# Nanobody substitutions at a loop and strand site on a HutD-family protein

An arginine, set between a leucine and a proline in a surface loop, marks this site on the target, a HutD-family protein. Neighbouring strands add valines and a glutamate.

Target sequence: MSEAQATFAPESILELSKSAKKQWELGQVRLIAAGTLSDAGTLQRSSEAEATWQVSIRSIEKEASFTAALPAQVITLIAGDFVQLDVEGEPHGLEPLRPLKFTSSAPVEASQPTEELLTVYVATDPQKVRPTVRVVELSKKREQYLFDGQLGILIQGSAVLLLGDQQQSVNLRDTVAGSDAQEPRISGRGVMAVVSFDLP

Starting nanobody sequence: QVQLVESGGGLVQPGGSLRLSCAASGFSFSDSLMTWVRQAPGKGPEWIAVILGDGIDYRTDSTKGRFTISRDNAKNTLYLQMTSLKPEDTALYYCAKYSNDSSSSGQDYRGPGTQVTVSS

Predicted structure:
Amino acid sequence: MSEAQATFAPESILELSKSAKKQWELGQVRLIAAGTLSDAGTLQRSSEAEATWQVSIRSIEKEASFTAALPAQVITLIAGDFVQLDVEGEPHGLEPLRPLKFTSSAPVEASQPTEELLTVYVATDPQKVRPTVRVVELSKKREQYLFDGQLGILIQGSAVLLLGDQQQSVNLRDTVAGSDAQEPRISGRGVMAVVSFDLP
Amino acid sequence: QVQLVESGGGLVQPGGSLRLSCAASGFSFSDSLMTWVRQAPGKGPEWIAVILGDGIDYRTDSTKGRFTISRDNAKNTLYLQMTSLKPEDTALYYCAKYSNDSSSSGQDYRGPGTQVTVSS
């Protein structure tokens, strides 16, 4: 945490509480992470200005338009009931735990928000990174592996990170980075959003 | 072929109860997030609840305390127990298997629905 690393280590859990709360057009945002993707499929840290991918937790508190952080976008509602997103004239309902994927640089209009909406927002440069979000149920019997190019965000319930012989708690809305070499596994009862970044 | 078929709707008086069922086939039901959605005339869809494969649910506030989602994985069946019904609960109720994976966008499946009418 105190020193910049080229990659994201699984044991260095990305704690949302340590991310500064900032404003975006529709409410509040906390950045989880931003970076680039190596030719080997490994997530690498970078400044936001140089990032080809980013992931954040964003509230939607009002009707307004927002501009893309990067054109390839996946938005997943993780708290609250509903909001409509109008992407280039096409209406889309954003419903709990159903990822909405689109590619656009145009402003997106949000309308009809219900109360207390939180989203996982993923944005990438589509020429360099293809994003996928999969919402998975956690189990104590069937451990969830996280691989290179993946970030696992605990969005409901409780979980532990298993890494070799060690374990550590994963708090709600914290994020674990994947690794082919270290083979991190998540065990628990709840829901995790698994964000995958792949070369196009 | 994914199929979802709802049943159990009907006419009921205010304060009454109904239990809706959704028979599912053509996919791995026990591995799927399942949901109930309703749509009243002239309104958009309203999501009621989502249930995980092992039975943990996530419920919206709008029907909290009156509606209970459940599933029987051995019978590939999703249920919605409704109590304390009100006229504003009148709607077409359908179960859904929503895509939980952005790589398969547009692969949502919904049944034809079952009508619930709450009236004196």

All structures and outcomes here are computed, so each comparison reflects a prediction rather than a measurement. Residues are numbered sequentially along each chain, not by an antibody scheme, and substitutions are always in the binder.

## CDR2 and CDR3 around the target loop

The first design carries Tyr58→His, replacing a CDR2 tyrosine that hydrogen-bonds to the target's Gly80 backbone and lies against Pro96 and Gln156. Predicted affinity is essentially unchanged, and tyrosine stays. Histidine touches target Leu97 and hydrogen-bonds to Gln156, which may offset the lost contacts.

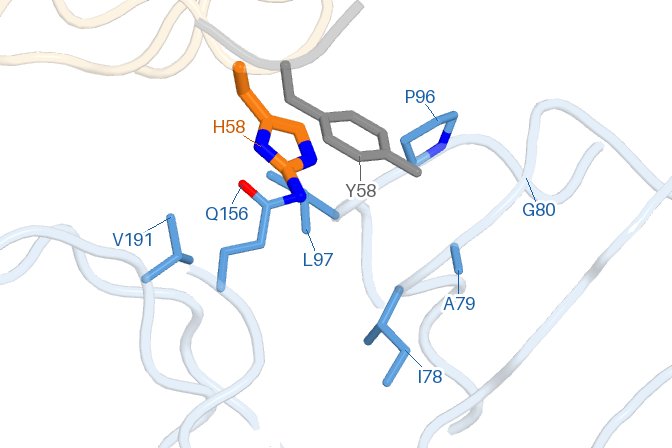
Tyr58→His, with the old side chain in gray, the new in orange and target residues, including Gly80, Pro96, Leu97 and Gln156, in blue. Each close-up shows one of several predicted models, with close polar atoms joined by dashes; the discussion ignores those that don't recur across predictions.

In CDR3, Tyr98→Asp replaces a ring that rests on the loop arginine, target Arg98. Predicted binding is far weaker, and the substitution is dropped. No reliable pose emerges, but charge is probably a poor replacement for nonpolar bulk here.

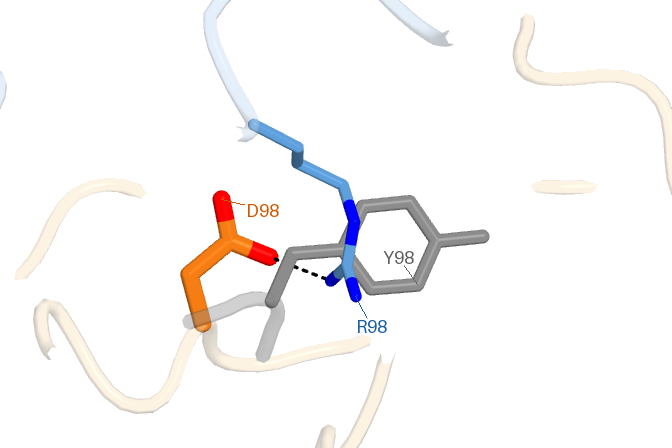
Binder Tyr98→Asp beside target Arg98.

Ser99→Gln lengthens a CDR3 residue that only grazes target Leu97, Arg98 and Pro99. Predicted affinity is higher, making this the best design so far. Glutamine also makes little contact, so the cause is unclear, although binder Tyr58 now reaches target Leu97.

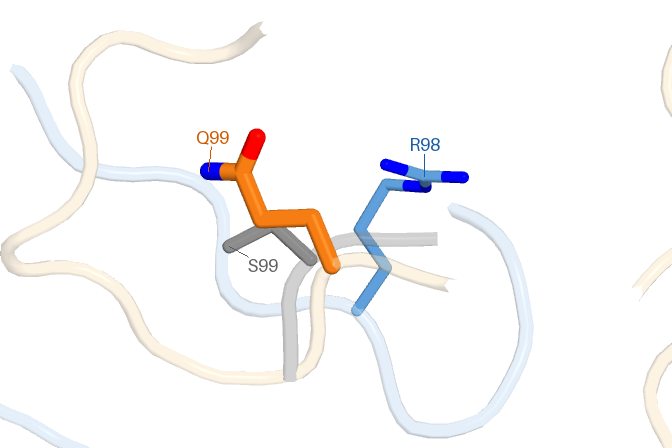
Ser99→Gln beside target Arg98.

With Gln99 in place, Tyr98→Leu removes a tyrosine that hydrogen-bonds to the target's Pro96 backbone and contacts Leu97 and Arg98. The design has weaker predicted binding and is set aside. Leucine still meets Leu97 and Arg98, but the hydrogen bond is gone and binder Tyr58 leaves target Pro96, either of which could account for the decline.

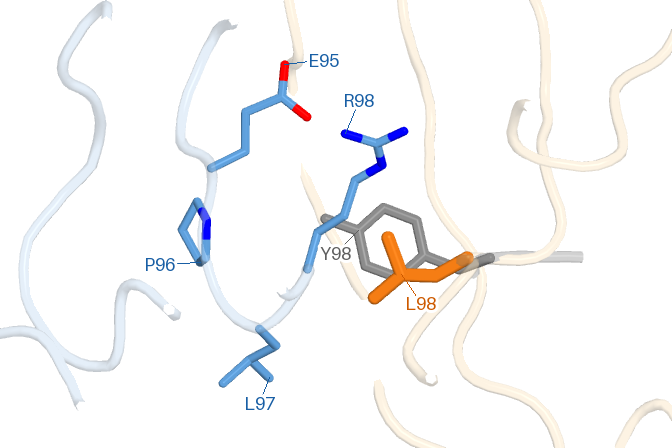
Binder Tyr98→Leu against the target loop from Glu95 to Arg98.

Ile56→Val/Gln99→Ser shortens a CDR2 residue resting on target Gln156 and reverts the glutamine at the fringe of target Arg98 and Pro99. Predicted affinity is much lower, so neither is kept. Valine scarcely reaches target Gln156 or Arg189, and binder Tyr58 loses target Leu97. The loss exceeds the earlier gain from glutamine, suggesting that both substitutions contribute.

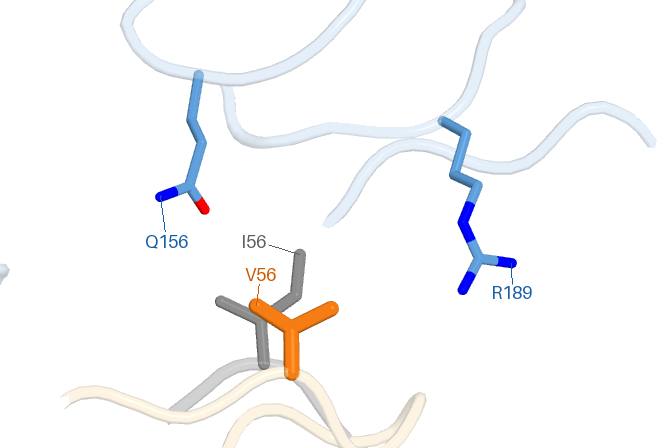
Ile56→Val near target Gln156 and Arg189.

## CDR2 near target Asp81 and Glu137

Arg59→Lys exchanges a basic residue that only brushes target Asp81. Predicted binding is about the same, and arginine is retained. Lysine is equally peripheral and carries the same charge, which probably explains the tolerance.

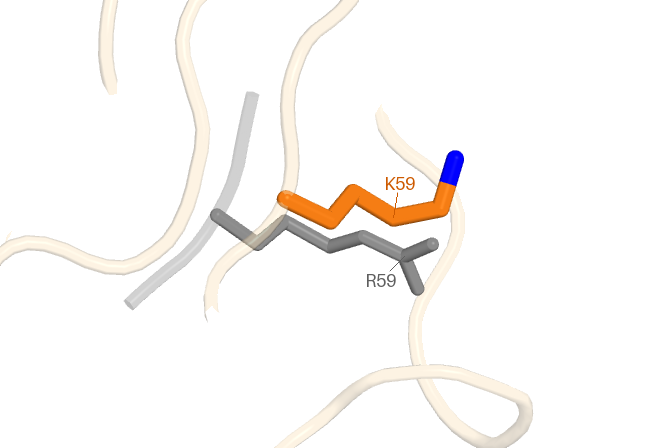
Arg59→Lys, with no target residue close enough to be drawn.

Asp54→Ser replaces an aspartate that forms a backbone hydrogen bond with target Glu137 and lies against that acidic residue. The result is stronger predicted binding, and Ser54 joins Gln99 in the best design so far. Serine keeps the backbone bond and adds a side-chain bond to Glu137, while binder Leu33 gains contact with target Leu97. Relief of like-charge repulsion is the likely reason.

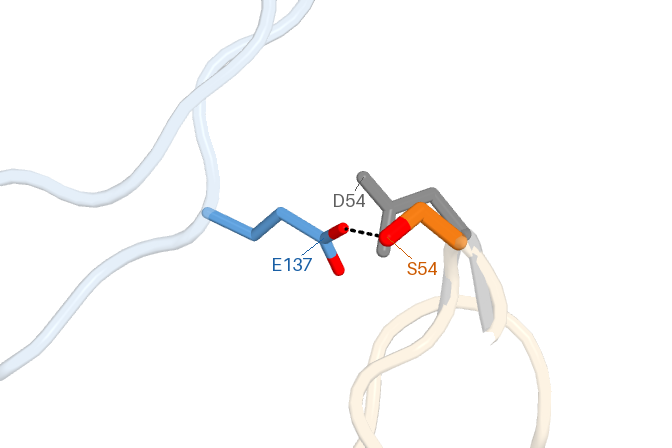
Asp54→Ser beside target Glu137.

## The CDRs across the loop and adjoining strands

In CDR1, Leu33→Arg changes the leucine now lying against target Leu97. Predicted affinity is far lower, and leucine stays. The model cannot place this binder with confidence; a long, charged side chain plausibly fits poorly beside a hydrophobic one.

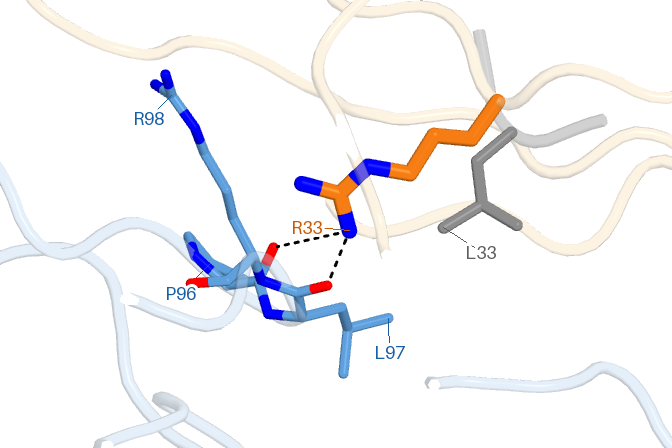
Leu33→Arg near target Pro96, Leu97 and Arg98.

Ile56→Ser/Ser102→Gly alters CDR2 and CDR3 together. The isoleucine contacts target Gln156, while the serine touches target Pro99 and Lys101 and bonds to the Val133 backbone through both its main chain and its hydroxyl. Predicted binding is much weaker, and the pair is dropped. There is no dependable pose, and lost packing cannot be separated from glycine's added flexibility as a possible cause.

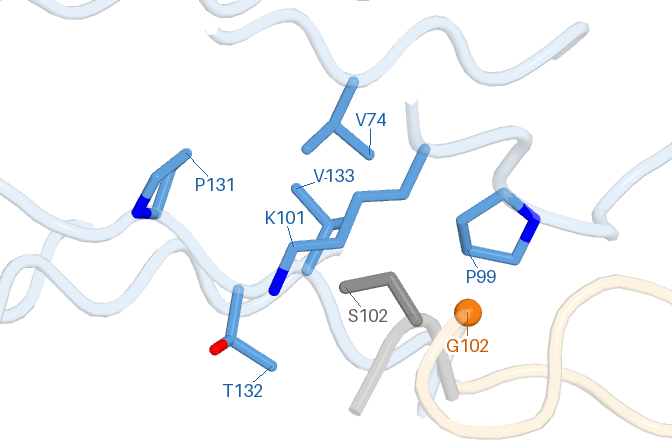
Ser102→Gly among target residues including Pro99, Lys101 and Val133.

Asp108→Thr replaces a CDR3 aspartate that forms a salt bridge with target Arg98. Predicted affinity hardly moves, and aspartate remains. Threonine makes no stable target contact, but binder Gln99 now leans on Arg98, so the bridge appears dispensable or compensated.

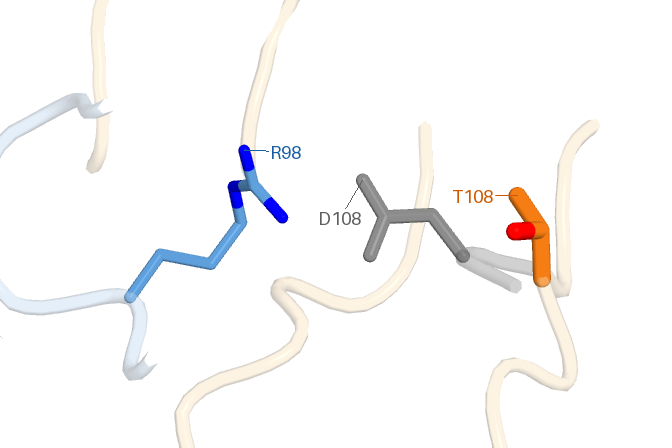
Asp108→Thr beside target Arg98.

Gln99→Asp/Asn100→Ile changes the glutamine skirting the target loop and an asparagine whose main chain and side chain both bond to the target's Val135 backbone. This design has far lower predicted affinity and is not kept. Isoleucine preserves the main-chain bond and touches Val135 but cannot make the side-chain bond, while aspartate hardly reaches target Arg98. Binder Leu33 and Tyr58 also lose loop contacts. Either substitution could be responsible.

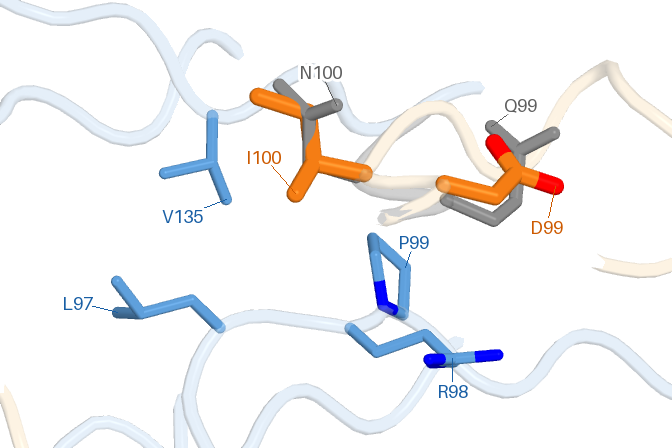
Gln99→Asp/Asn100→Ile with target Leu97, Arg98, Pro99 and Val135.

Tyr98→Leu is next made in the Ser54 background, where the tyrosine bonds to the target's Pro96 backbone and lies along Pro96, Leu97 and Arg98. Predicted binding is stronger, and Leu98 is carried forward. Leucine touches only Arg98, but binder Leu52 gains target Val191 and binder Ser102 settles against target Val133. The same substitution was unfavorable alongside Asp54, so its effect seems to depend on how the rest of the nanobody is seated.

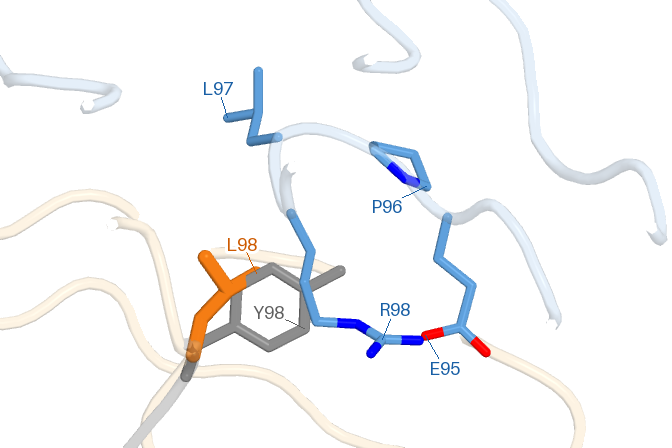
Binder Tyr98→Leu with target Glu95, Pro96, Leu97 and Arg98.

Leu98→Glu/Gln99→Ser replaces the leucine on target Arg98 and the glutamine that skims Arg98 and Pro99. Much weaker predicted binding follows, and both are discarded. No reliable pose is available. The result echoes the earlier aspartate at binder position 98, suggesting that acids suit it poorly, although losing Gln99 may also count.

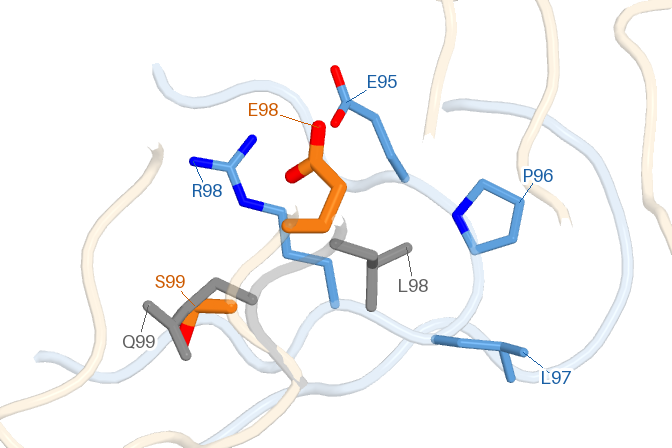
Leu98→Glu/Gln99→Ser along the target loop from Glu95 to Arg98.

## CDR2 and CDR3 along the Thr132–Glu137 target strand

Ser54→His/Leu98→Trp enlarges both the serine bonded to target Glu137 and the leucine on target Arg98. Predicted affinity is lower, and the best design so far stands. Histidine keeps the backbone bond to Glu137 and trades the side-chain bond for one to target Arg142, while tryptophan stays on Arg98. Other CDR2 contacts appear as binder Ser102 loses its packing against target Val133, a mixed picture that does not clearly explain the decline.

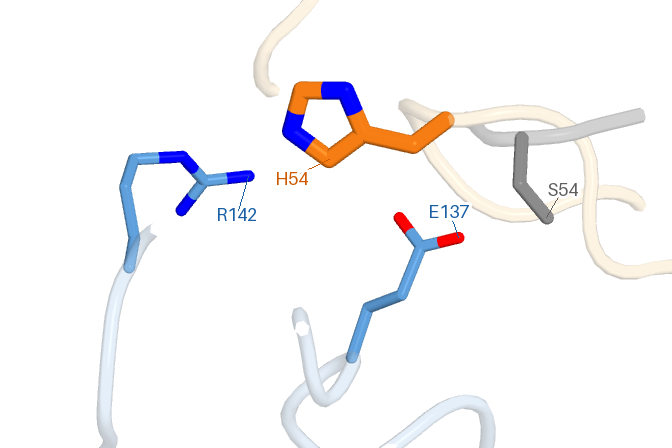
Ser54→His with target Glu137 and Arg142.

Ser54→Asp/Asn100→Gly changes the residues that hydrogen-bond to target Glu137 and Val135, respectively. Predicted binding is far weaker, and neither is retained. The pose is uncertain, but renewed repulsion at Glu137 and a more flexible CDR3 are both plausible causes.

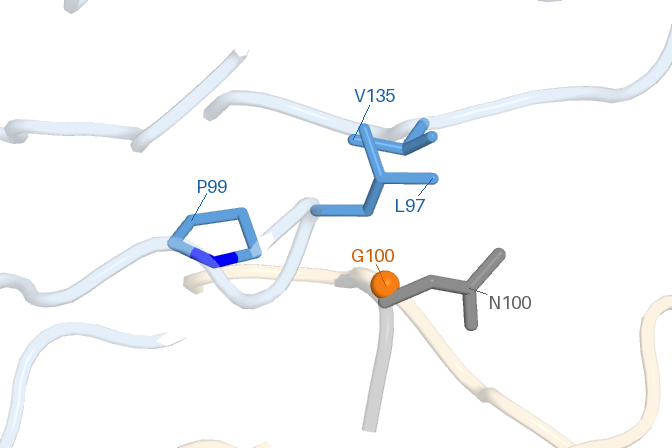
Asn100→Gly near target Leu97, Pro99 and Val135.

Leu52→Phe/Asn100→Tyr replaces a CDR2 leucine lying against target Glu137 and Val191, together with the asparagine bonded to target Val135. Predicted affinity is far higher, and this becomes the best design so far. Phenylalanine keeps the leucine's contacts and adds target Leu97 and Val135. Tyrosine retains the main-chain bond to Val135 and covers target Leu97 and Arg98. Binder Val50 also reaches Leu97, and framework Trp47 gains contact with target Phe82 and a hydrogen bond to Glu95. Fuller burial of the hydrophobic surface around Leu97 probably underlies the gain, though neither ring can be credited alone.

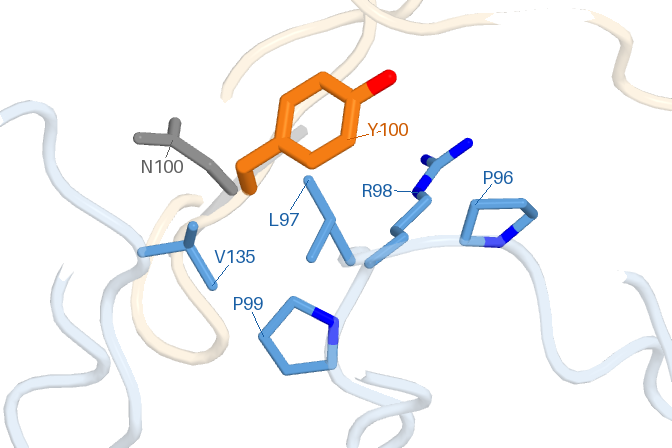
Asn100→Tyr with target Val135 and the loop from Pro96 to Pro99.

Ser103→Lys lengthens a CDR3 residue that sits against target Thr132. Predicted binding is similar, so serine stays. Lysine keeps that contact and approaches the like charge of target Arg130 at no evident cost, perhaps because solvent screens the charges.

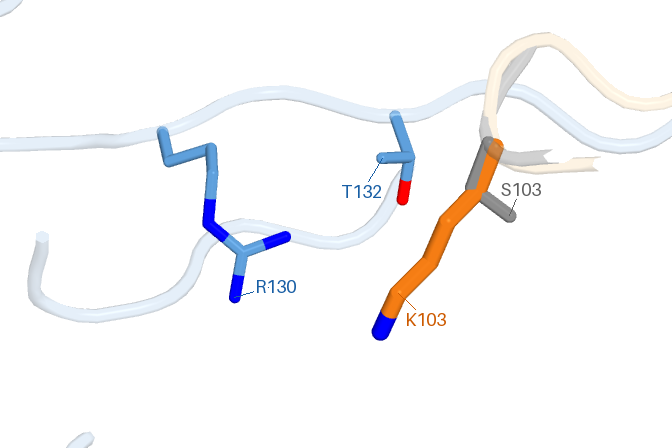
Ser103→Lys near target Arg130 and Thr132.

## The whole interface

The best design overall carries Leu52→Phe/Asp54→Ser/Tyr98→Leu/Ser99→Gln/Asn100→Tyr. Its predicted affinity is far higher than that of the starting nanobody, and its interface is modelled with confidence.

Final sequence: QVQLVESGGGLVQPGGSLRLSCAASGFSFSDSLMTWVRQAPGKGPEWIAVIFGSGIDYRTDSTKGRFTISRDNAKNTLYLQMTSLKPEDTALYYCAKLQYDSSSSGQDYRGPGTQVTVSS

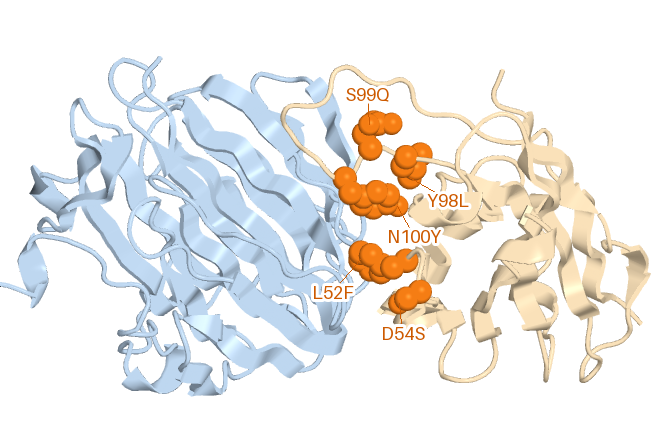
The final complex, with the target in pale blue, the binder in pale orange and side chains that differ from the start as orange spheres.

The predictions favor a binder that surrounds target Leu97 and the nearby valines with nonpolar side chains, notably the aromatic pair Phe52 and Tyr100, supported by Val50 and Tyr58. Binder positions 100 and 102 pair through their main chains with target Val135 and Val133. Position 54 does best with a small, neutral hydrogen-bond donor facing target Glu137, and position 99 with glutamine. Leucine is preferred at binder position 98, but only once Ser54 is present. Positions 58, 59, 103 and 108 tolerate the substitutions tried, without gain.

The predictions disfavor an acid at binder position 54 or 98 and arginine in place of Leu33. On the evidence of paired substitutions only, they also disfavor shortening Ile56 or placing glycine at position 100 or 102.